The target is a hemerythrin domain-containing protein from Sedimenticola.

Target sequence: MQRNQYLRNLSSEHHQALALARDIKKACSTNEQQDALIKRVEAIFVAELLPHFDIEEQTILPALKRVGETSLVTKTLQDHAHLKKLAKSLAEPGSLVAFSSALKEHVRFEERTLFEVCQSVLTDDELATIDSLHRQSER

Starting nanobody, numbered sequentially along its chain: QVQLQESGGGLVQPGGSLRLSCAASGSSIIDYDVGWYRQPPGKQREWVATIYTNGVAYYADSVKGRFAISRDNAKNTVYLQMNDLKPEDTAVYYCNAWLGDGRSWGQGTQVTVSS

In silico complex, binder last:
Amino acid sequence: MQRNQYLRNLSSEHHQALALARDIKKACSTNEQQDALIKRVEAIFVAELLPHFDIEEQTILPALKRVGETSLVTKTLQDHAHLKKLAKSLAEPGSLVAFSSALKEHVRFEERTLFEVCQSVLTDDELATIDSLHRQSER
Amino acid sequence: QVQLQESGGGLVQPGGSLRLSCAASGSSIIDYDVGWYRQPPGKQREWVATIYTNGVAYYADSVKGRFAISRDNAKNTVYLQMNDLKPEDTAVYYCNAWLGDGRSWGQGTQVTVSS
């Protein structure tokens, strides 16, 4: 039931991403001024989401490719690319809502499919390496 | 809070088909992402397929093209259609359901593929 100890920090970032997605959806549904929201989302994307994607792409995805789960690797890369593209155009009509939805769906995929597979197919040493690289990247 | 019961396992020859059911009770399955896992004899549990509440599904590469996961919310059930079965598909099959941070597991159903 518990998330593997070496993935807990990445899962914590997923919870923060879900909170961001929820905040975006709420702000868009109430017609609140969006200029400040766009700047906040752009800042969080650069400071937190891009480093998160980089760790996954450097560690998790090569390990999953080695064990033959190439479809999951492709899906993850496609989601990361999609979110990067949306993040460059948040001021366009509908882009904030699209980003919020894509982020939520991507995090659910990682938590409920990708990380479940990681816990079952990666060794403790591989998982510990993921955690070590993540800790090095946080500051 | 949701209880899950798998059924539909059995003995089948190579090349055959089975449909597994994951029947939910205590809650509506419409709110849950549901996965199928299997534990082959003497091996660790491995992921097979997941279907999300929006109907999108993902498959392990070893079963892609042969297995199909589906949901029938009116029957409160998720299915795993398994075609072109091979001896390496022999395992106990489990479903699970996710809501929020929690998840529930079924008891498992045995699938044996042997001539």
């Amino acid at each position: 039931m518990q998330r593997n100890q070496y993935l807990r920090n990445l899962s914590s970032e997923h919870h923060q991403a879900l909170a961001l997605a929820r905040d975006i959806k709420k702000a868009c549904s109430t017609n609140e001024q969006q200029d400040a929201l766009i700047k906040r989302v752009e800042a969080i994307f650069v400071a937190e989401l891009l480093p998160h994607f980089d760790i996954e792409e450097q560690t998790i995805l090569p390990a999953l490719k080695r064990v033959g789960e190439t479809s999951l690797v492709t899906k993850t890369l496609q989601d990361h690319a999609h979110l990067k593209k949306l993040a460059k155009s948040l001021a366009e009509p509908g882009s904030l809502v699209a980003f919020s939805s894509a982020l939520k769906e991507h995090v659910r995929f990682e938590e409920r499919t990708l990380f479940e597979v990681c816990q079952s197919v990666l060794t403790d040493d591989e998982l510990a390496t993921i955690d070590s690289l993540h800790r090095q990247s946080e500051r | 809070q949701v209880q899950l019961q798998e059924s539909g396992g059995g003995l089948v020859q190579p090349g055959g088909s089975l449909r597994l059911s994951c029947a939910a009770s205590g809650s509506s399955i419409i709110d849950y992402d549901v996965g199928w896992y299997r534990q082959p004899p003497g091996k660790q549990r491995e992921w097979v397929a997941t279907i999300y509440t929006n109907g999108v599904a993902y498959y392990a590469d070893s079963v892609k093209g042969r297995f199909a996961i589906s949901r029938d919310n009116a029957k409160n059930t998720v299915y795993l259609q398994m075609n072109d079965l091979k001896p390496e598909d022999t395992a106990v099959y489990y479903c699970n359901a996710w809501l929020g941070d929690g998840r529930s597991w079924g008891q498992g159903t045995q699938v044996t593929v042997s001539s």

All structures and binding effects here are computed, not measured.

## Step 1: G100L

Is binding to the target preserved in the G100L variant?

Result: Yes, predicted binding is essentially preserved. In the binder's CDR3 loop, the Gly100 backbone hydrogen-bonds to target Arg112, whereas leucine finds no lasting partner. That bond appears dispensable, and the starting design remains the parent sequence.

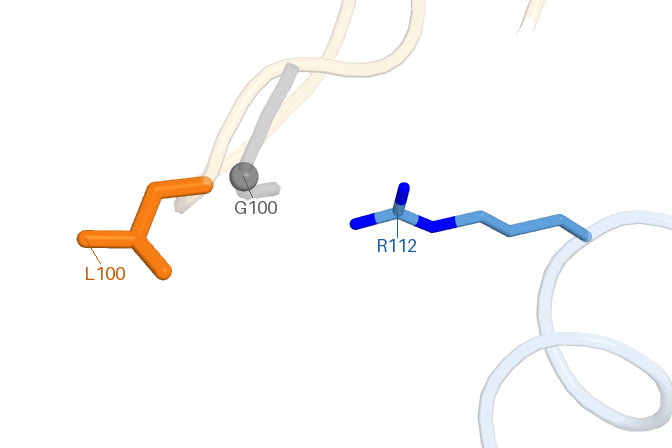
G100L beside target Arg112, with the old side chain gray, the new one orange and target residues blue. Dashes in these pictures mark polar contacts in a single prediction; some don't hold up in repeat predictions, and the text doesn't count them.

## Step 2: R103F

Is the R103F variant a stronger binder?

Result: No, it is predicted to be far weaker and is dropped. Arg103 in CDR3 forms a salt bridge with target Glu116, which uncharged phenylalanine cannot do. That loss is a plausible cause, although the variant cannot be placed reliably on the target.

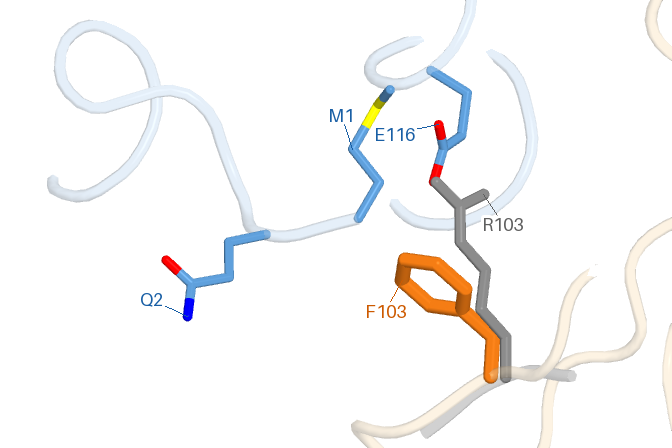
R103F with target Met1, Gln2 and Glu116.

## Step 3: D33I

Does D33I cost us anything in binding?

Result: Yes, much of the predicted binding is lost. Asp33 in CDR1 forms salt bridges with target Arg108 and Arg112. Isoleucine yields no dependable pose, probably because a hydrocarbon cannot balance those positive charges. We keep aspartate.

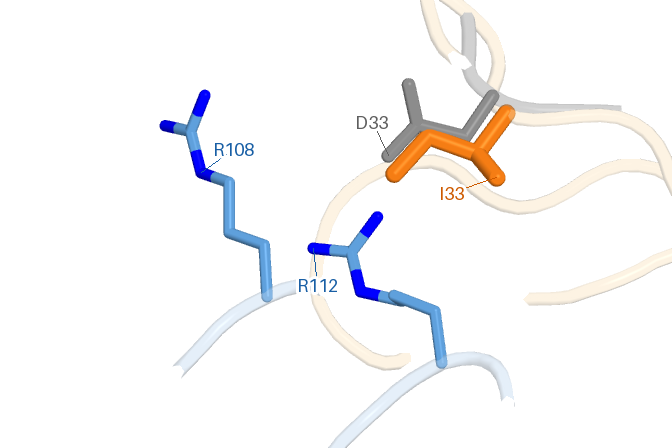
D33I with target Arg108 and Arg112.

## Step 4: Y52W

What is our best estimate: does Y52W strengthen, weaken or preserve binding?

Result: It strengthens binding greatly, by this prediction. Tyr52 in CDR2 rests against target Arg108 and Phe109 and hydrogen-bonds to Thr113. Tryptophan keeps all of this and also reaches Arg112, suggesting that its broader ring covers the helical surface better.

Elsewhere, framework Tyr37 now meets target Ser120 and Val121, and framework Arg45 bonds to the Ser120 backbone. Binder Asp33 loses its bridge to target Arg108, binder Trp47 its contact with Thr113, and binder Tyr58 its bond to Lys75. This variant becomes the parent sequence.

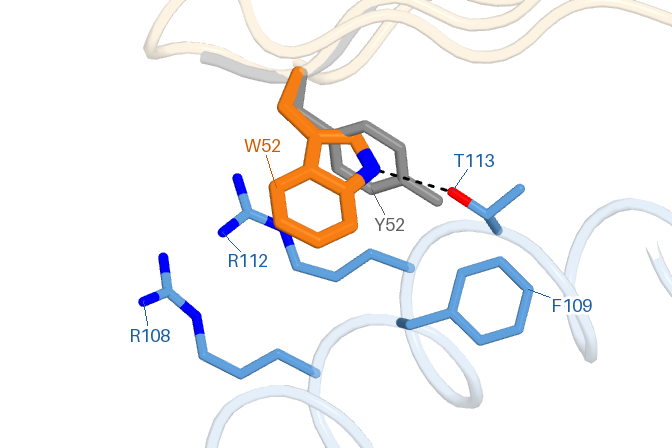
Y52W with target Arg108, Phe109, Arg112 and Thr113, the old binder overlaid on the new pose.

## Step 5: T53A and R103F

Should we worry that T53A with R103F might wreck binding?

Result: Yes, binding is predicted to worsen sharply. Alanine removes the hydrogen bond from CDR2 Thr53 to target Arg112, while binder Phe103 trades the Glu116 salt bridge for contact with target Met1. Step 2 suggests that R103F could suffice to explain the drop. Neither replacement is kept.

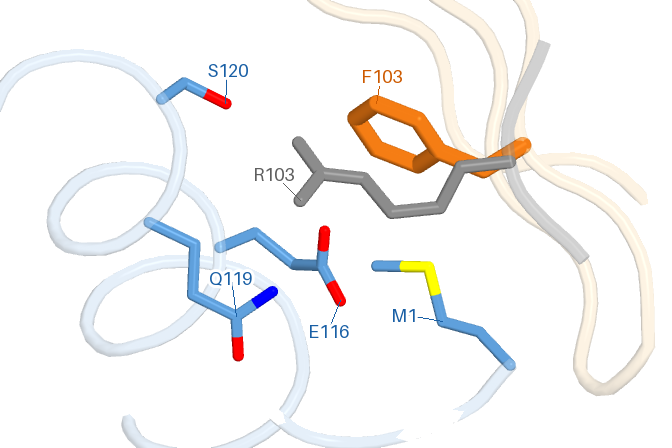
R103F with target Met1, Glu116, Gln119 and Ser120.

## Step 6: W98Y

Does W98Y weaken the interaction?

Result: No, the modelled interaction is essentially unaffected. Either ring at this CDR3 position lies against target Glu116, so tryptophan's extra bulk seems unnecessary. The parent sequence stays unchanged.

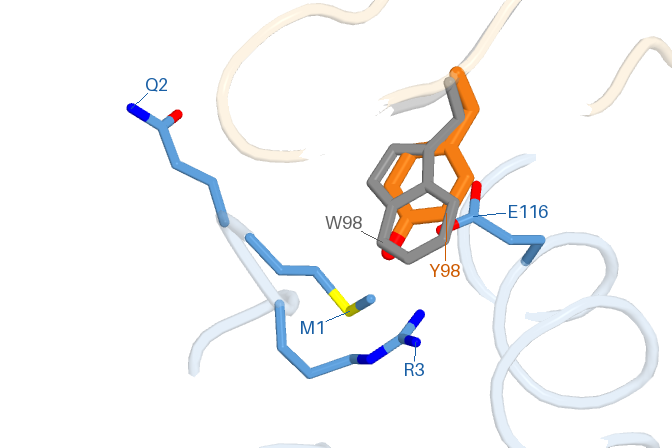
W98Y with target Met1, Gln2, Arg3 and Glu116.

## Step 7: T50I, Y58F and W98Y

Is binding preserved when T50I, Y58F and W98Y come together?

Result: Preserved and improved, in the prediction. In CDR2, Thr50 only grazes target Arg112 and Thr113, whereas the more hydrophobic isoleucine settles against Thr113. Binder Phe58 retains contact with target Phe109 and Thr113 and adds Lys75, while binder Tyr98 stays against Glu116.

Since W98Y alone changes little, closer CDR2 packing is a likely explanation, though no single replacement can take the credit. All three enter the parent sequence.

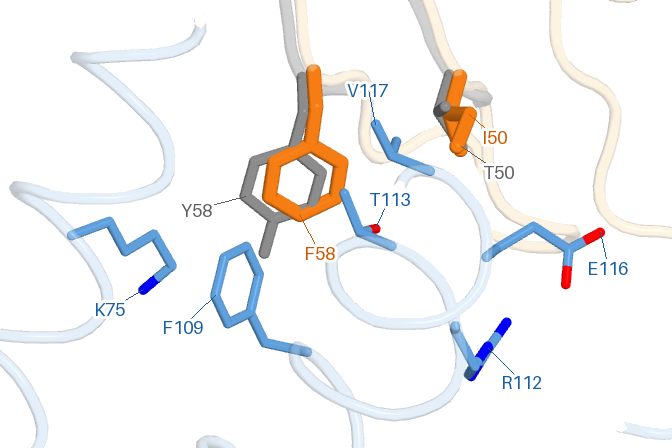
Y58F and T50I with target Lys75, Phe109, Arg112, Thr113, Glu116 and Val117.

## Step 8: F58D, G102N and R103Y

Do F58D, G102N and R103Y make a stronger binder?

Result: No, the computed binding is far weaker, with no trustworthy pose. The binder gives up the Phe58 ring beside target Phe109 and the Arg103 charge facing target Glu116. It also adds bulk at Gly102, which only brushes target Met1. Any of these could contribute, and none is kept.

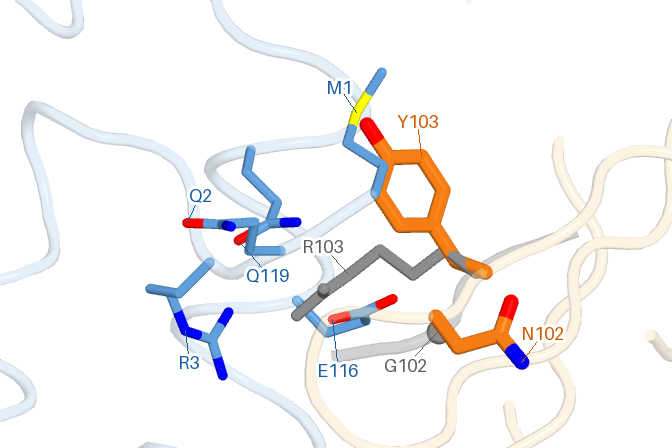
R103Y and G102N overlaid on the earlier pose, with target Met1, Gln2, Arg3, Glu116 and Gln119.

## Step 9: S28T and W52Y

Do S28T and W52Y cost us any binding?

Result: Yes, predicted binding falls. Position 28 in CDR1 has no stable contact either way. Binder Tyr52 keeps target Arg108 and Thr113 but lets go of Phe109 and Arg112.

The pose shifts: binder Asp33 regains target Arg108 and binder Tyr37 moves to Glu116, but the framework contacts gained in step 4 disappear. This near reversal points to the smaller ring, and we keep the parent sequence.

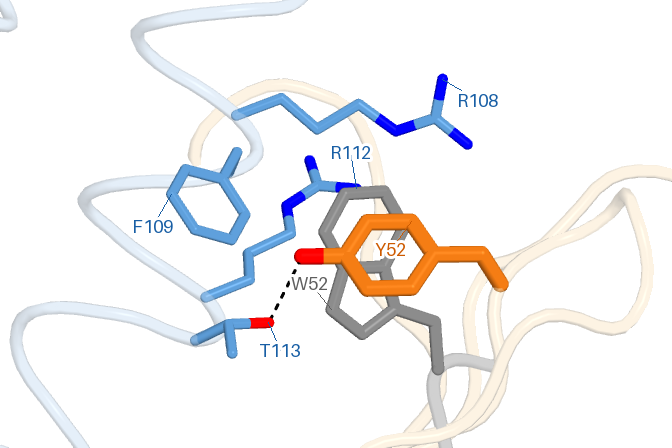
W52Y with target Arg108, Phe109, Arg112 and Thr113.

## Step 10: F58D, Y98L and D101N

Would you expect F58D, Y98L and D101N to strengthen, weaken or preserve binding?

Result: They weaken it greatly, by this prediction, and the binder sits differently. Its Asp58 leaves the target's Phe109 patch for Thr74 and Gln78, its Leu98 scarcely reaches the target, and its residue 101 moves from Met1 and Gln2 to Glu116 and Ser120. Aspartate may suit the ring's old site poorly, but the effects cannot be separated. We discard the variant.

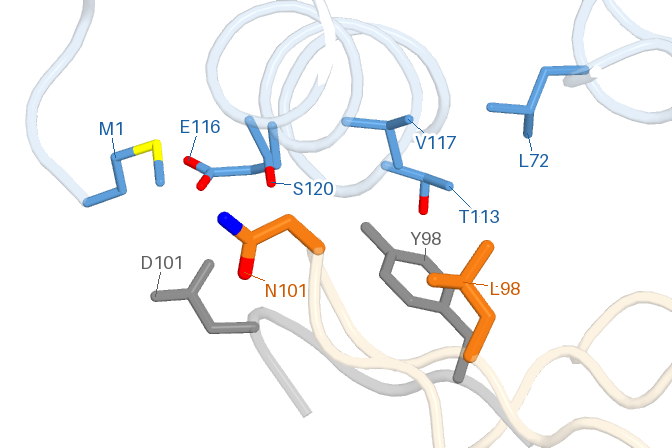
D101N and Y98L with target Met1, Leu72, Thr113, Glu116, Val117 and Ser120, the old binder overlaid on the new pose.

## Step 11: S28D and F58Y

Should we fear for binding with S28D and F58Y?

Result: No, they are predicted to enhance it. Binder Asp28, like serine, has no lasting partner, and Tyr58 touches the same target residues as phenylalanine. Binder Tyr98 gains packing against target Arg112, while framework Asp61 gains packing against Glu69 and loses a hydrogen bond to Thr70. These small changes do not clearly explain the gain. Both replacements join the parent sequence.

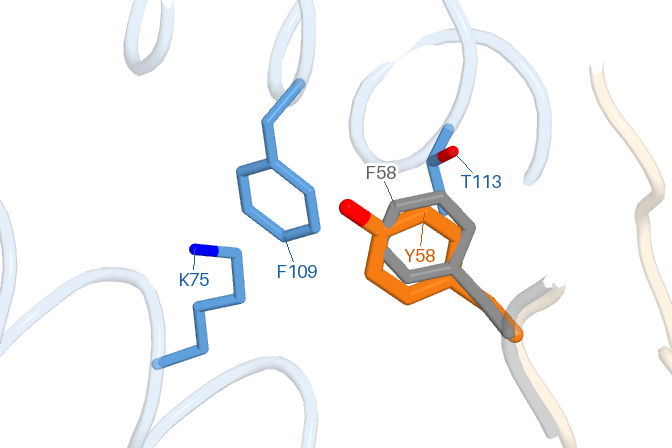
F58Y with target Lys75, Phe109 and Thr113.

## Step 12: Y58G, Y98E and D101Q

Do Y58G, Y98E and D101Q weaken the interaction?

Result: Yes, the modelled interaction weakens severely, leaving no reliable pose. Glycine removes the ring lying against target Lys75, Phe109 and Thr113. Binder Glu98 might repel target Glu116, and Gln101 alters the residue touching target Gln2. The causes are entangled, and the parent sequence stands.

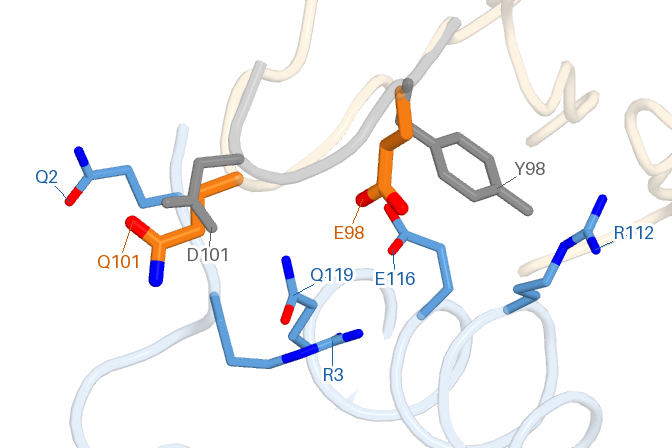
Y98E and D101Q overlaid on the earlier pose, with target Gln2, Arg3, Arg112, Glu116 and Gln119.

## Step 13: Y98A

Is binding preserved in the Y98A variant?

Result: Yes, predicted binding is essentially preserved. Binder Tyr98 lies against target Arg112 and Glu116 and bonds to the Arg112 backbone, while alanine merely skims Glu116. A well-connected side chain can apparently contribute little. With no gain, we retain tyrosine.

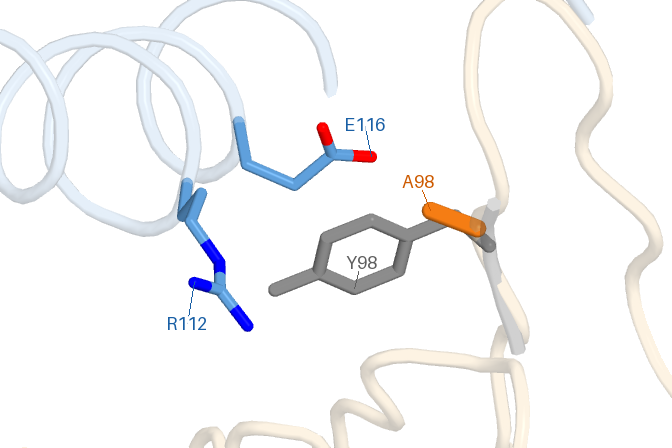
Y98A with target Arg112 and Glu116.

## Step 14: Y58E and N96S

Do Y58E and N96S carry a cost in binding?

Result: Yes, a large predicted cost, and the pose becomes uncertain. Asn96 in CDR3 hardly meets target Glu116, so suspicion falls on exchanging the binder's Tyr58 ring for a charge beside target Phe109. This pair cannot prove that, and neither replacement is kept.

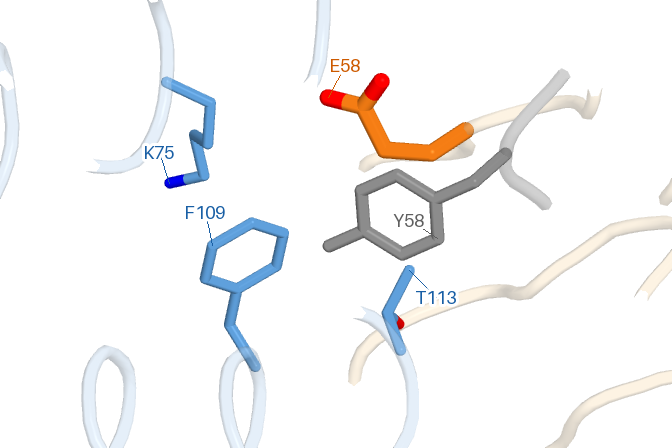
Y58E with target Lys75, Phe109 and Thr113.

## Step 15: I50W, Y98P and R103N

What is your estimate for I50W, Y98P and R103N: stronger, weaker or unchanged binding?

Result: Far weaker, by this prediction, with no convincing pose. Tryptophan may crowd target Thr113 where isoleucine fits, proline may distort CDR3, and asparagine cannot form the salt bridge to target Glu116. We retain the parent sequence.

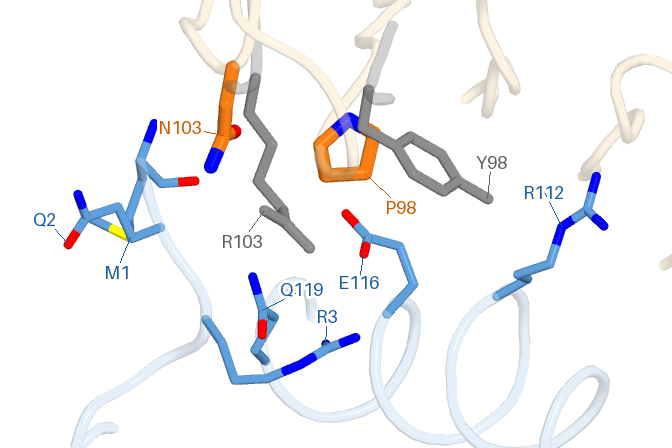
R103N and Y98P overlaid on the earlier pose, with target Met1, Gln2, Arg3, Arg112, Glu116 and Gln119.

## What the target wants

The best design comes from step 11 and carries S28D, T50I, Y52W and W98Y. It is predicted to bind far better than the start, with a confidently modelled interface.

Final sequence: QVQLQESGGGLVQPGGSLRLSCAASGSDIIDYDVGWYRQPPGKQREWVAIIWTNGVAYYADSVKGRFAISRDNAKNTVYLQMNDLKPEDTAVYYCNAYLGDGRSWGQGTQVTVSS

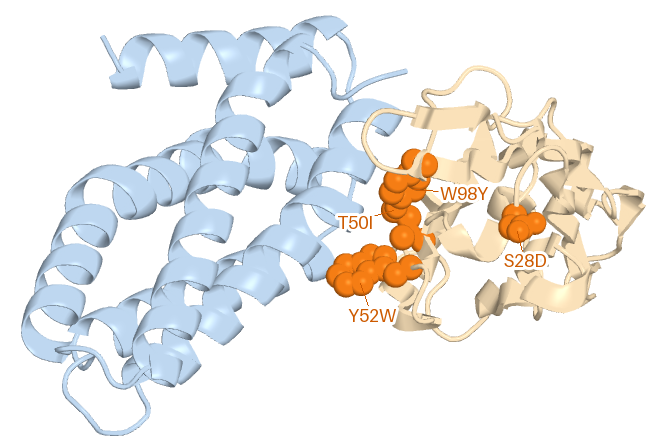
The final complex, with the target pale blue, the binder pale orange and changed side chains as orange spheres.

The predictions favor a binder whose CDR2 covers target Phe109 and Thr113. Tryptophan at 52 has the clearest support, while an aromatic ring at 58 and isoleucine at 50 are supported only by combined replacements. Around this patch they favor complementary charges: binder Asp33 for target Arg112, and binder Arg103 for target Glu116. Framework Tyr37, Trp47, Asp61 and Lys64 extend the modelled interface but remain untested.

Binder position 98 tolerates tyrosine or alanine, and 100 tolerates leucine. The predictions argue against hydrophobic replacements for the charges at 33 and 103, a smaller ring at 52 and, less certainly, an acid or glycine at 58.